# Designing a minibinder against a Thermomonospora hydrolase

The target was the haloacid dehalogenase domain protein hydrolase from Thermomonospora.

Target sequence: MFGLFGTLVPSGSRERRDAVSHAMADALGVDRVLFAELFKNSFRERWRGALGSLEETIAALAVRVGGNPTEEAVRHAARRRLDFTRRQITPDPGLPALLDALRADGRRLGLISNCSAEIPALWDGNPLSRQITAPVFSCTVGCCKPDPQIHRLAAAALDTVPERCVFVADGAGGELPGAQAVGMQTIRVRADGVDHGVYGGMGNWEGTTVDTLYDLPAVLGGRNTGRTRR

Starting binder sequence: NRRKRRIIRRLERLLREFFRIADEFGFDEDQFYALLDAYSDLVHNAERMSDEEFLRAADDLEARIRRAGEEARRSGGGPRRWRRRRY

Here is the predicted structure of the unmutated complex.
Amino acid sequence: MFGLFGTLVPSGSRERRDAVSHAMADALGVDRVLFAELFKNSFRERWRGALGSLEETIAALAVRVGGNPTEEAVRHAARRRLDFTRRQITPDPGLPALLDALRADGRRLGLISNCSAEIPALWDGNPLSRQITAPVFSCTVGCCKPDPQIHRLAAAALDTVPERCVFVADGAGGELPGAQAVGMQTIRVRADGVDHGVYGGMGNWEGTTVDTLYDLPAVLGGRNTGRTRR
Amino acid sequence: NRRKRRIIRRLERLLREFFRIADEFGFDEDQFYALLDAYSDLVHNAERMSDEEFLRAADDLEARIRRAGEEARRSGGGPRRWRRRRY
């Protein structure tokens, strides 16, 4: 099991997120400042899928800042968001080969992502979708990490139980303790410059840490866990 | 109605100014959504409202925005790192 942002791909910058929100506001004919702030602060609703599809979400948020956008304006803004998101989730070129190697060792690969509707909309076109065929997106299932339910759904999506899973993530938002609480083994990936959520008062998670995903074959091959599939 | 549109543009400018103040001094998320929703309601209901109803609601909203800005200045005043950072 992998997290997406901060694990398989970078989290991205505030500056780039603001720029895309301003471009969306321009397409919608609404105030840039009001829209960008609302988009940022609506993340809990978006992560739970409470606002629907990407276009339904954009339309609702535009209305909430006093707009009355046309369907064409909404589609234009959605295209801007999708173009940005597609680049944001483009993996390191070596990562598909790493995932193929893990599958060749007999592992099934899963994904758990706290995300909004643009991620499932783009997933089939992502290079990693060939290796990760049963992803779990918070906006699709209606719950988020570290809720025990999303971790159990992810194990079920791989036809297994949490106790047979290894969860690999950067630790943002208490996700490593959350996976541990349902019986998953955990490995932390040290993300460059993104350590805020791991230490944010969620207690003292202890476990294996790797500096890069490319260390996983050695760490997983060295474990005495009894997790061998037959 | 041209008068109502002029008042709506004024309220929009006041909200932008409040967001700038709140960015510097900090603010409450519930207050953010309450002011924004009141603004949006006024914009979308303007044609259905009588002029008296509209002017009363607009004056009330303006007073709320100005009070929120004054309260943010008096209560906040912290470093920029205390501004909102949630996504």
């Amino acid at each position: 099991m992998f997290g997406l942002f901060g694990t398989l791909v970078p989290s991205g910058s505030r500056e780039r997120r603001d720029a895309v929100s301003h471009a969306m506001a321009d397409a919608l004919g609404v105030d840039r400042v009001l829209f960008a702030e609302l988009f940022k602060n609506s993340f809990r609703e978006r992560w739970r899928g409470a606002l629907g599809s990407l276009e339904e979400t954009i339309a609702a948020l535009a209305v909430r800042v006093g707009g009355n956008p046309t369907e064409e304006a909404v589609r234009h803004a959605a295209r801007r968001r999708l173009d940005f998101t597609r680049r944001q989730i483009t993996p390191d070129p070596g990562l598909p080969a790493l995932l193929d190697a893990l599958r060749a060792d007999g592992r099934r690969l899963g994904l758990i992502s706290n995300c909004s509707a643009e991620i499932p909309a783009l997933w089939d076109g992502n290079p990693l979708s060939r290796q990760i065929t049963a992803p779990v997106f918070s906006c699709t299932v209606g719950c988020c990490k570290p809720d025990p339910q999303i971790h159990r759904l992810a194990a079920a999506a791989l036809d297994t139980v949490p106790e047979r899973c290894v969860f690999v993530a950067d630790g943002a938002g208490g996700e490593l303790p959350g996976a541990q609480a349902v019986g998953m083994q955990t490995i932390r990936v040290r993300a460059d410059g993104v350590d805020h959520g791991v230490y944010g008062g969620m207690g003292n998670w202890e476990g294996t840490t790797v500096d890069t995903l490319y260390d996983l074959p050695a760490v997983l091959g060295g474990r005495n866990t009894g997790r061998t599939r037959r | 109605n041209r008068r109502k549109r002029r008042i709506i543009r004024r309220l929009e400018r006041l909200l932008r100014e409040f967001f700038r103040i709140a960015d510097e001094f900090g603010f409450d998320e519930d207050q953010f959504y309450a002011l924004l929703d009141a603004y949006s309601d006024l914009v979308h209901n303007a044609e259905r409202m009588s002029d008296e109803e509209f002017l009363r609601a607009a004056d009330d909203l303006e007073a709320r925005i100005r009070r929120a800005g004054e309260e943010a200045r008096r209560s906040g005043g912290g470093p920029r790192r205390w501004r909102r950072r949630r996504y």

Every structure and outcome described here was computed, and none rests on a binding measurement.

## Helix 2 and the region around target Arg64

Step 1 applied p.Asp37Trp to the starting design, which served as the first reference. Binder Asp37, in helix 2, formed a salt bridge with target Arg64. The mutant was far inferior by the score, and no reliable binding pose emerged. Tryptophan probably cost the charge pairing while adding a ring too bulky for the site.

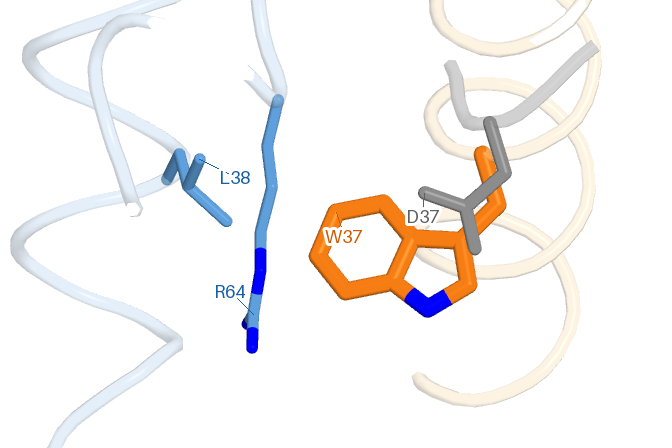
Binder p.Asp37Trp beside target Leu38 and Arg64, with the old side chain gray, the new one orange and target residues blue. Each close-up shows one of several predicted models, with close polar atoms joined by dashes; some don't hold up in repeat predictions, and the text doesn't count them.

Step 2 combined p.Tyr33Val and p.His44Arg in the same helix. Tyr33 lay against target Leu38, Asn41 and Arg64 and hydrogen-bonded to the backbone of Asn41 and Ser42. His44 rested on target Val63 and Gly66 and bonded to the Gly67 backbone. By the score, the pair was greatly inferior to the reference. The binder could not be placed with confidence. Valine lacks tyrosine's reach and hydroxyl, and arginine is longer than histidine and charged, so either could have been responsible.

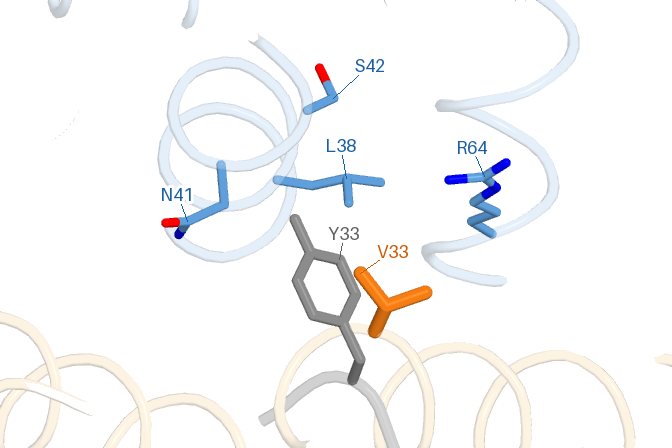
Binder p.Tyr33Val with target Leu38, Asn41, Ser42 and Arg64.

## Helix 1 and the C-terminal segment

Step 3 introduced p.Glu12Lys in helix 1, where the binder's glutamate pressed against the similarly charged target Asp31. This design was superior by the score and became the reference. The pose shifted, and Lys12 touched both Asp31 and Leu34 of the target. Relief of charge repulsion was the likely reason, with the lysine's hydrocarbon stem also suiting the leucine.

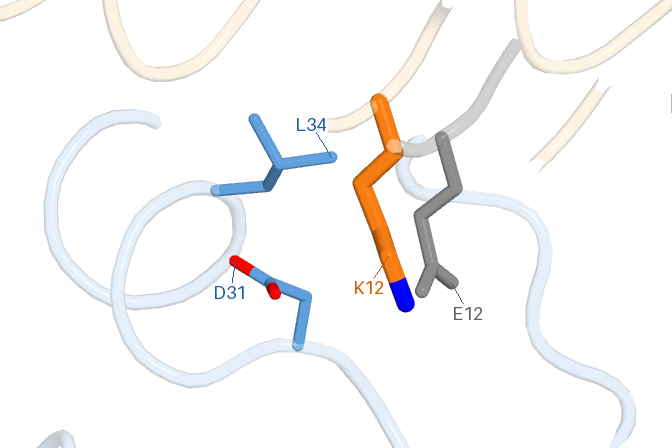
Binder p.Glu12Lys with target Asp31 and Leu34.

Step 4 made p.Tyr87Trp at the binder's C terminus, where the tyrosine now leaned on target Arg17. The score was essentially unchanged, and the reference stood. Tryptophan kept that contact and reached target Lys40, suggesting that either aromatic ring could serve here.

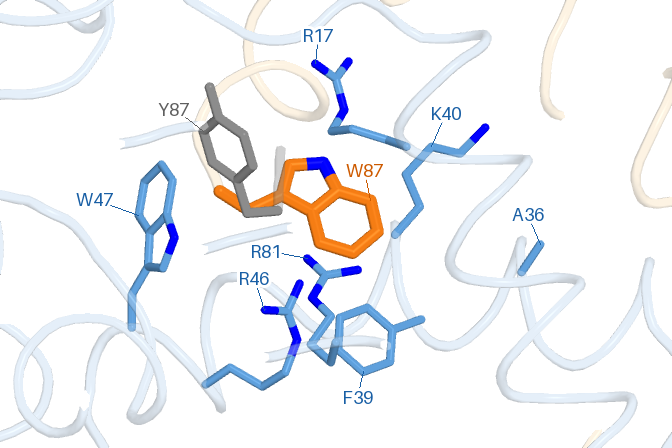
Binder p.Tyr87Trp among target Arg17, Ala36, Phe39, Lys40, Arg46, Trp47 and Arg81.

In step 5, p.Arg85Ser replaced a helix 4 arginine that only grazed target Arg17. The result was comparable by the score and was not kept. Ser85 had no lasting contact, while binder Arg86 settled against target Ser11. There had apparently been little to lose at position 85.

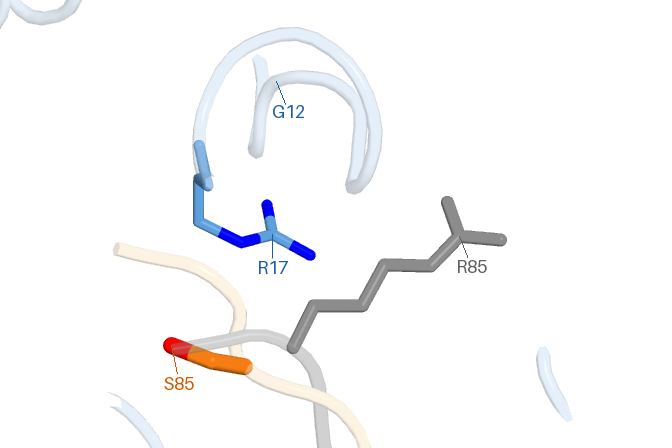
Binder p.Arg85Ser near target Gly12 and Arg17.

## Aromatic and basic side chains of the binder

Step 6 paired p.Tyr33Asn with p.Tyr39Val in helix 2. Tyr33 contacted target Leu38 and Arg64 and hydrogen-bonded to the Asn41 and Ser42 backbone, while Tyr39 covered target Leu34. The double mutant proved far inferior by the score and had no dependable pose. Both replacements were smaller, and probably left hydrophobic target surface uncovered. Shortening Tyr33 was common to this step and step 2, which implicated it without isolating it.

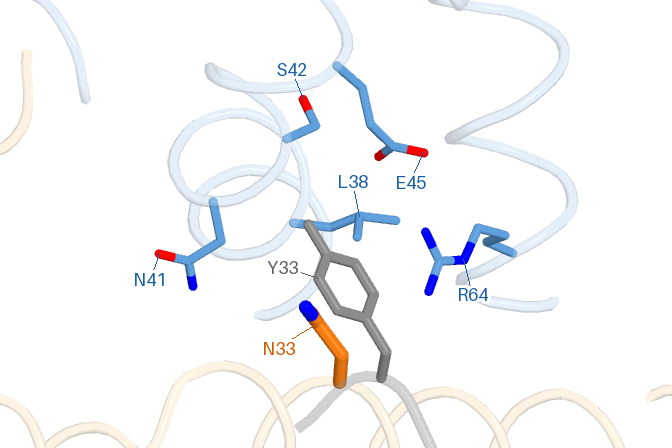
Binder p.Tyr33Asn with target Leu38, Asn41, Ser42, Glu45 and Arg64.

Step 7 reversed a charge in helix 4 with p.Arg84Asp, at a residue that had no stable contact with the target. The score placed it level with the reference, which was retained. Asp84 made a backbone hydrogen bond to target Arg17 but no salt bridge, so its new charge seemed to go unused.

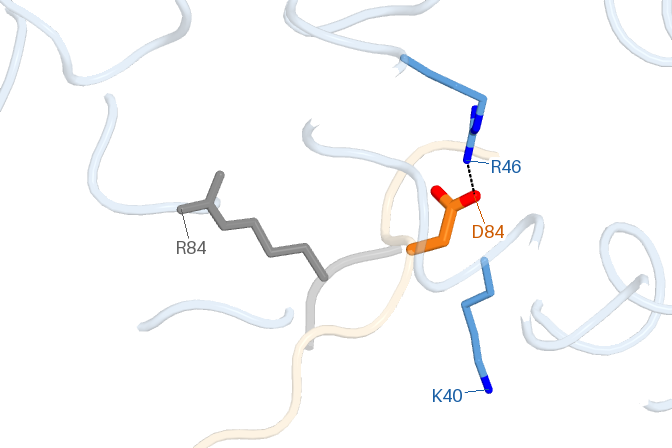
Binder p.Arg84Asp near target Lys40 and Arg46, with the old binder laid onto the new pose.

Step 8 brought together p.Lys12Arg and p.Arg86Ala. Lys12 sat against target Asp31 and Leu34, and Arg86, in the terminal loop, brushed target Phe43 and Trp47. The combination was superior by the score, and both mutations were carried forward. Arg12 kept the lysine's partners, Ala86 made no persistent contact, and binder Tyr87 gained one with target Lys40. Removing a long cation may have helped the tail settle on a basic surface, but the contacts did not show which mutation mattered.

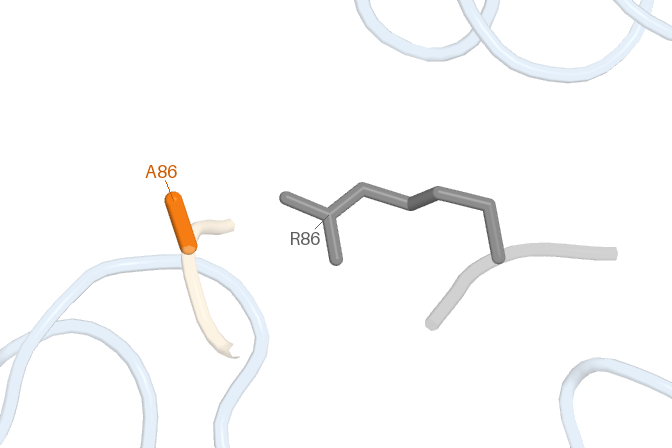
Binder p.Arg86Ala, with the old binder laid onto the new pose and no target residue near enough to draw.

## The two ends of helix 2

Step 9 tested p.Phe32Asp near the start of helix 2, where the binder's ring lay across target Glu37, Leu38 and Asn41. It was inferior by the score, and by a wide margin. No trustworthy pose was found. Aspartate presumably failed to cover the leucine and brought a negative charge close to the glutamate.

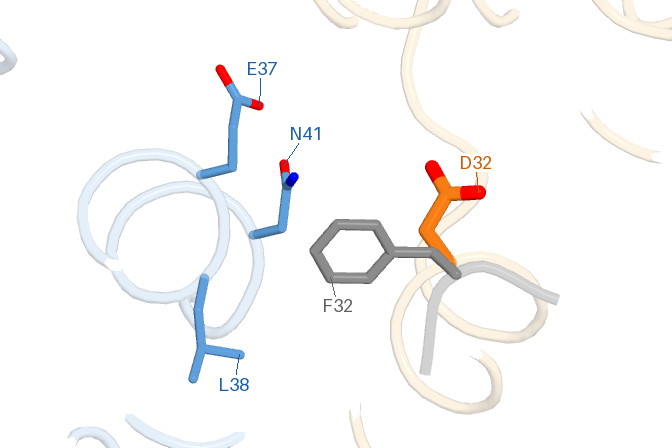
Binder p.Phe32Asp with target Glu37, Leu38 and Asn41.

At the other end of the helix, step 10 made p.His44Tyr. The histidine touched target Val63 and Gly66 and hydrogen-bonded to the Val63 backbone. The score ranked the mutant as far inferior, and its placement on the target was uncertain. Like arginine in step 2, tyrosine may have been too long for a site so close to the target's main chain.

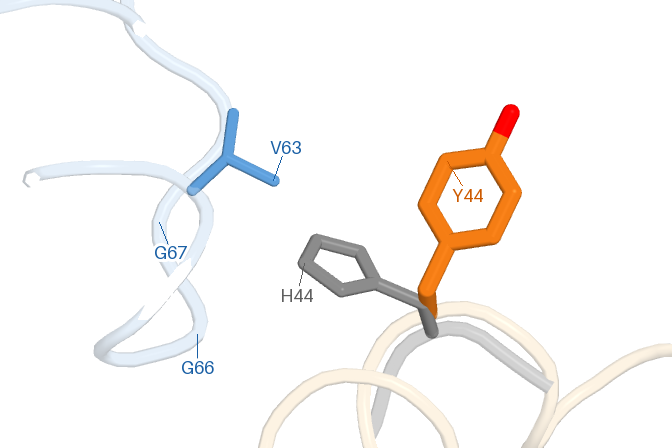
Binder p.His44Tyr with target Val63, Gly66 and Gly67.

Step 11 introduced p.Phe32Met, again replacing the ring that rested on target Glu37, Leu38 and Asn41. Superior by the score, this design became the reference. Met32 held on to Leu38 and Asn41 but left Glu37. Binder Glu29 now reached target Arg44, binder Tyr33 reached target Glu45, and binder Tyr39 met target Val65. In exchange, Tyr33 lost its bond to the Asn41 backbone, and binder Leu36 left Val65. A flexible hydrophobic side chain seemed to let the helix reseat while keeping Leu38 covered.

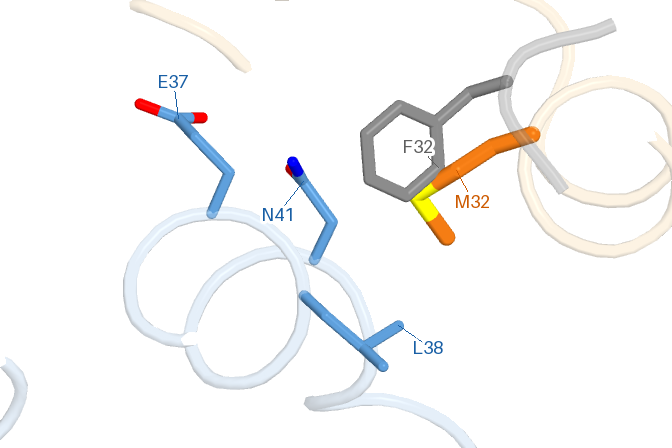
Binder p.Phe32Met with target Glu37, Leu38 and Asn41.

## Helix 4, its flanking loops and helix 1

Step 12 combined p.Arg80Asp and p.Arg84Asp. Arg80, in the loop before helix 4, had no regular partner, and Arg84 only skimmed target Asp195. By the score this pair was superior, and both mutations entered the reference. Asp80 formed a salt bridge with target Arg44, which binder Glu29 no longer touched. Asp84 paired with target Arg14 and made a backbone hydrogen bond to target Arg17. Binder Arg81 also gained contact with target Gly197, while binder Arg83 lay against target Lys40 and hydrogen-bonded to Asn41.

Acidic residues probably helped this arginine-rich segment approach a basic patch. Although p.Arg84Asp alone had been neutral in step 7, the reference had since changed, so neither mutation could be given sole credit.

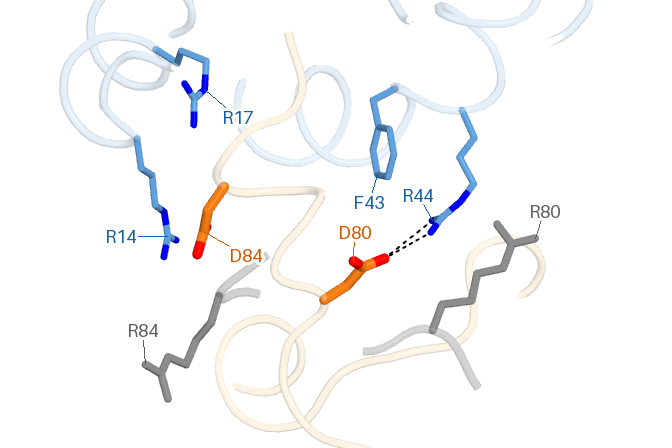
Binder p.Arg80Asp and p.Arg84Asp with target Arg14, Arg17, Phe43 and Arg44, the old binder laid onto the new pose.

Step 13 made p.Arg13Gln at a helix 1 position with no consistent target contact. The score hardly moved, and the mutation was dropped. Gln13 found no partner either, as expected outside the interface. Binder Ala86 lost a backbone hydrogen bond to target Arg17 at no evident cost.

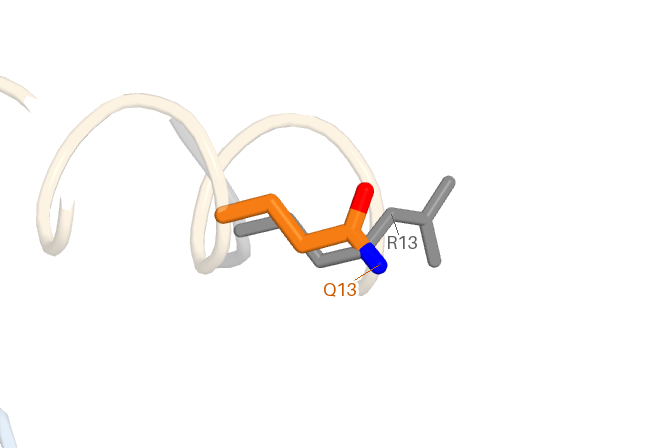
Binder p.Arg13Gln, with no target residue near enough to draw.

Step 14 joined p.Phe19Met in helix 1 to p.Arg81His in helix 4. Phe19 lay on target Leu34 and Glu37, and binder Arg81 on target Gly197. The result was inferior by the score, leaving the reference in place. Met19 kept only Glu37, whereas His81 still touched Gly197. Binder Arg16 moved onto Leu34 and Asp84 gained a salt bridge with target Lys40, but Ala86 again lost its bond to Arg17. Losing the ring over Leu34 was a plausible cause, though an effect of His81 could not be excluded.

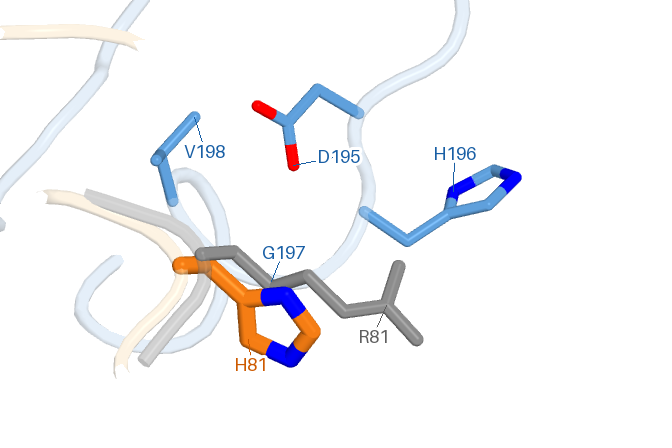
Binder p.Arg81His with target Asp195, His196, Gly197 and Val198.

Step 15 combined p.Arg16Tyr and p.Tyr87Trp. Arg16, in helix 1, formed a salt bridge with target Asp31 and touched target Val33. Tyr87 by now nestled against target Phe5, Arg17 and Phe84, with a backbone hydrogen bond to target Arg46. The design was equivalent by the score and was not adopted. Tyr16 hydrogen-bonded to Asp31 and contacted it along with Val33 and Leu34. Trp87 kept the tyrosine's packing, added target Gln88, and switched its backbone bonding to target Arg81 and Ser116. The added packing may simply have offset the lost salt bridge.

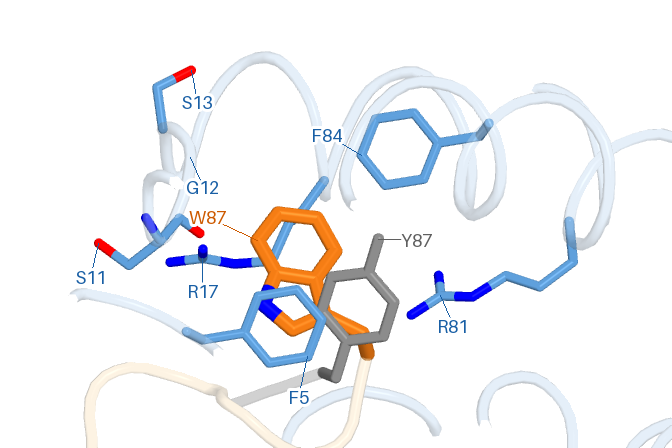
Binder p.Tyr87Trp among target Phe5, Ser11, Gly12, Ser13, Arg17, Arg81 and Phe84.

## Contacts near target Leu38, Asp31 and Asp170

In step 16, p.Met32Gln replaced the helix 2 methionine that covered target Leu38 and Asn41. The score showed it to be far inferior to the reference. Gln32 hydrogen-bonded to Asn41 but no longer reached Leu38. Binder Phe27 parted from Asn41, Asp80 from target Arg44, and binder Arg81 from target Gly197. Because glutamine is close to methionine in size, polarity was the likely problem, in line with the aspartate of step 9.

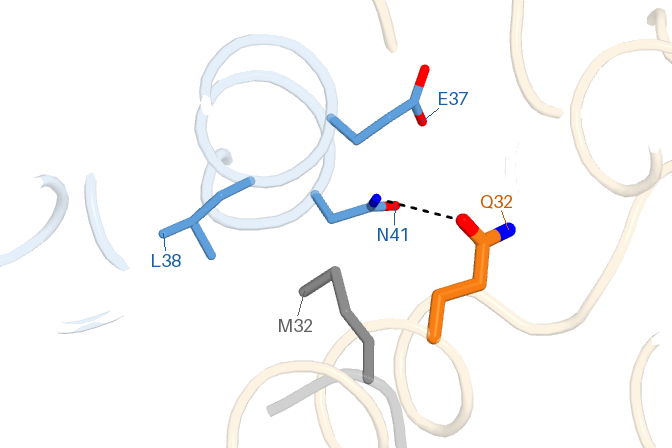
Binder p.Met32Gln with target Glu37, Leu38 and Asn41.

Step 17 paired p.Arg16Tyr with p.Arg85Ser. Arg16 was engaged with target Asp31 and Val33 as before, while Arg85 now formed a salt bridge with target Asp170 and hydrogen-bonded to the target Phe5 backbone. By the score the two designs were about equal, and the reference stayed. Tyr16 repeated its contacts from step 15, and Ser85 merely grazed target Arg17. Binder Arg81 lost target Gly197, and Tyr87 lost target Phe84. The contacts did not explain why these losses cost so little.

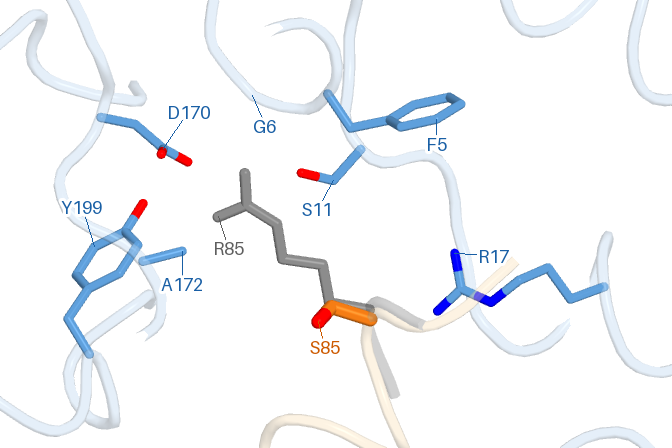
Binder p.Arg85Ser with target Phe5, Gly6, Ser11, Arg17, Asp170, Ala172 and Tyr199.

## What the target wanted from a binder

The best design was the reference established in step 12. It carried Arg12, Met32, Asp80, Asp84 and Ala86, had a confidently predicted interface, and was far superior to the starting design by the score.

Final binder sequence: NRRKRRIIRRLRRLLREFFRIADEFGFDEDQMYALLDAYSDLVHNAERMSDEEFLRAADDLEARIRRAGEEARRSGGGPDRWRDRAY

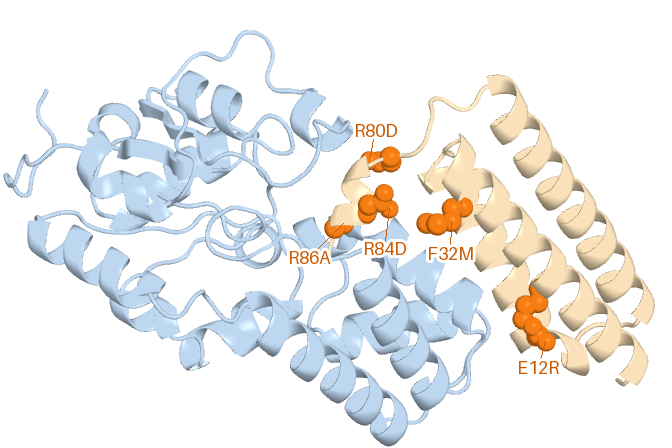
The final complex, with the target pale blue, the binder pale orange and side chains that differ from the start as orange spheres.

The predictions favored a closely fitted helix 2, where all the large losses arose. Binder position 32 needed a hydrophobic side chain over target Leu38, with methionine preferred to phenylalanine. Asp37 suited target Arg64, and His44 suited the target backbone from Val63 to Gly67. Tyr33 and Tyr39 appeared worth keeping, although they were changed only in pairs of mutations.

In helix 1, the predictions favored a basic residue at position 12 opposite target Asp31, and probably Phe19 over target Leu34. Position 16 accepted arginine or tyrosine. Toward the C terminus, they favored aspartates at 80 and 84 facing target Arg44 and Arg14, on a background with Ala86. Either aromatic residue tried served at 87, and position 85 tolerated serine. Binder Trp82 lay against target Phe43, Trp47 and Val198, but was never varied.

The changes to avoid, according to the predictions, were a polar or acidic residue at binder position 32, a bulky ring in place of Asp37, a longer side chain at 44, an acid at 12 and, less certainly, a shorter side chain at 33.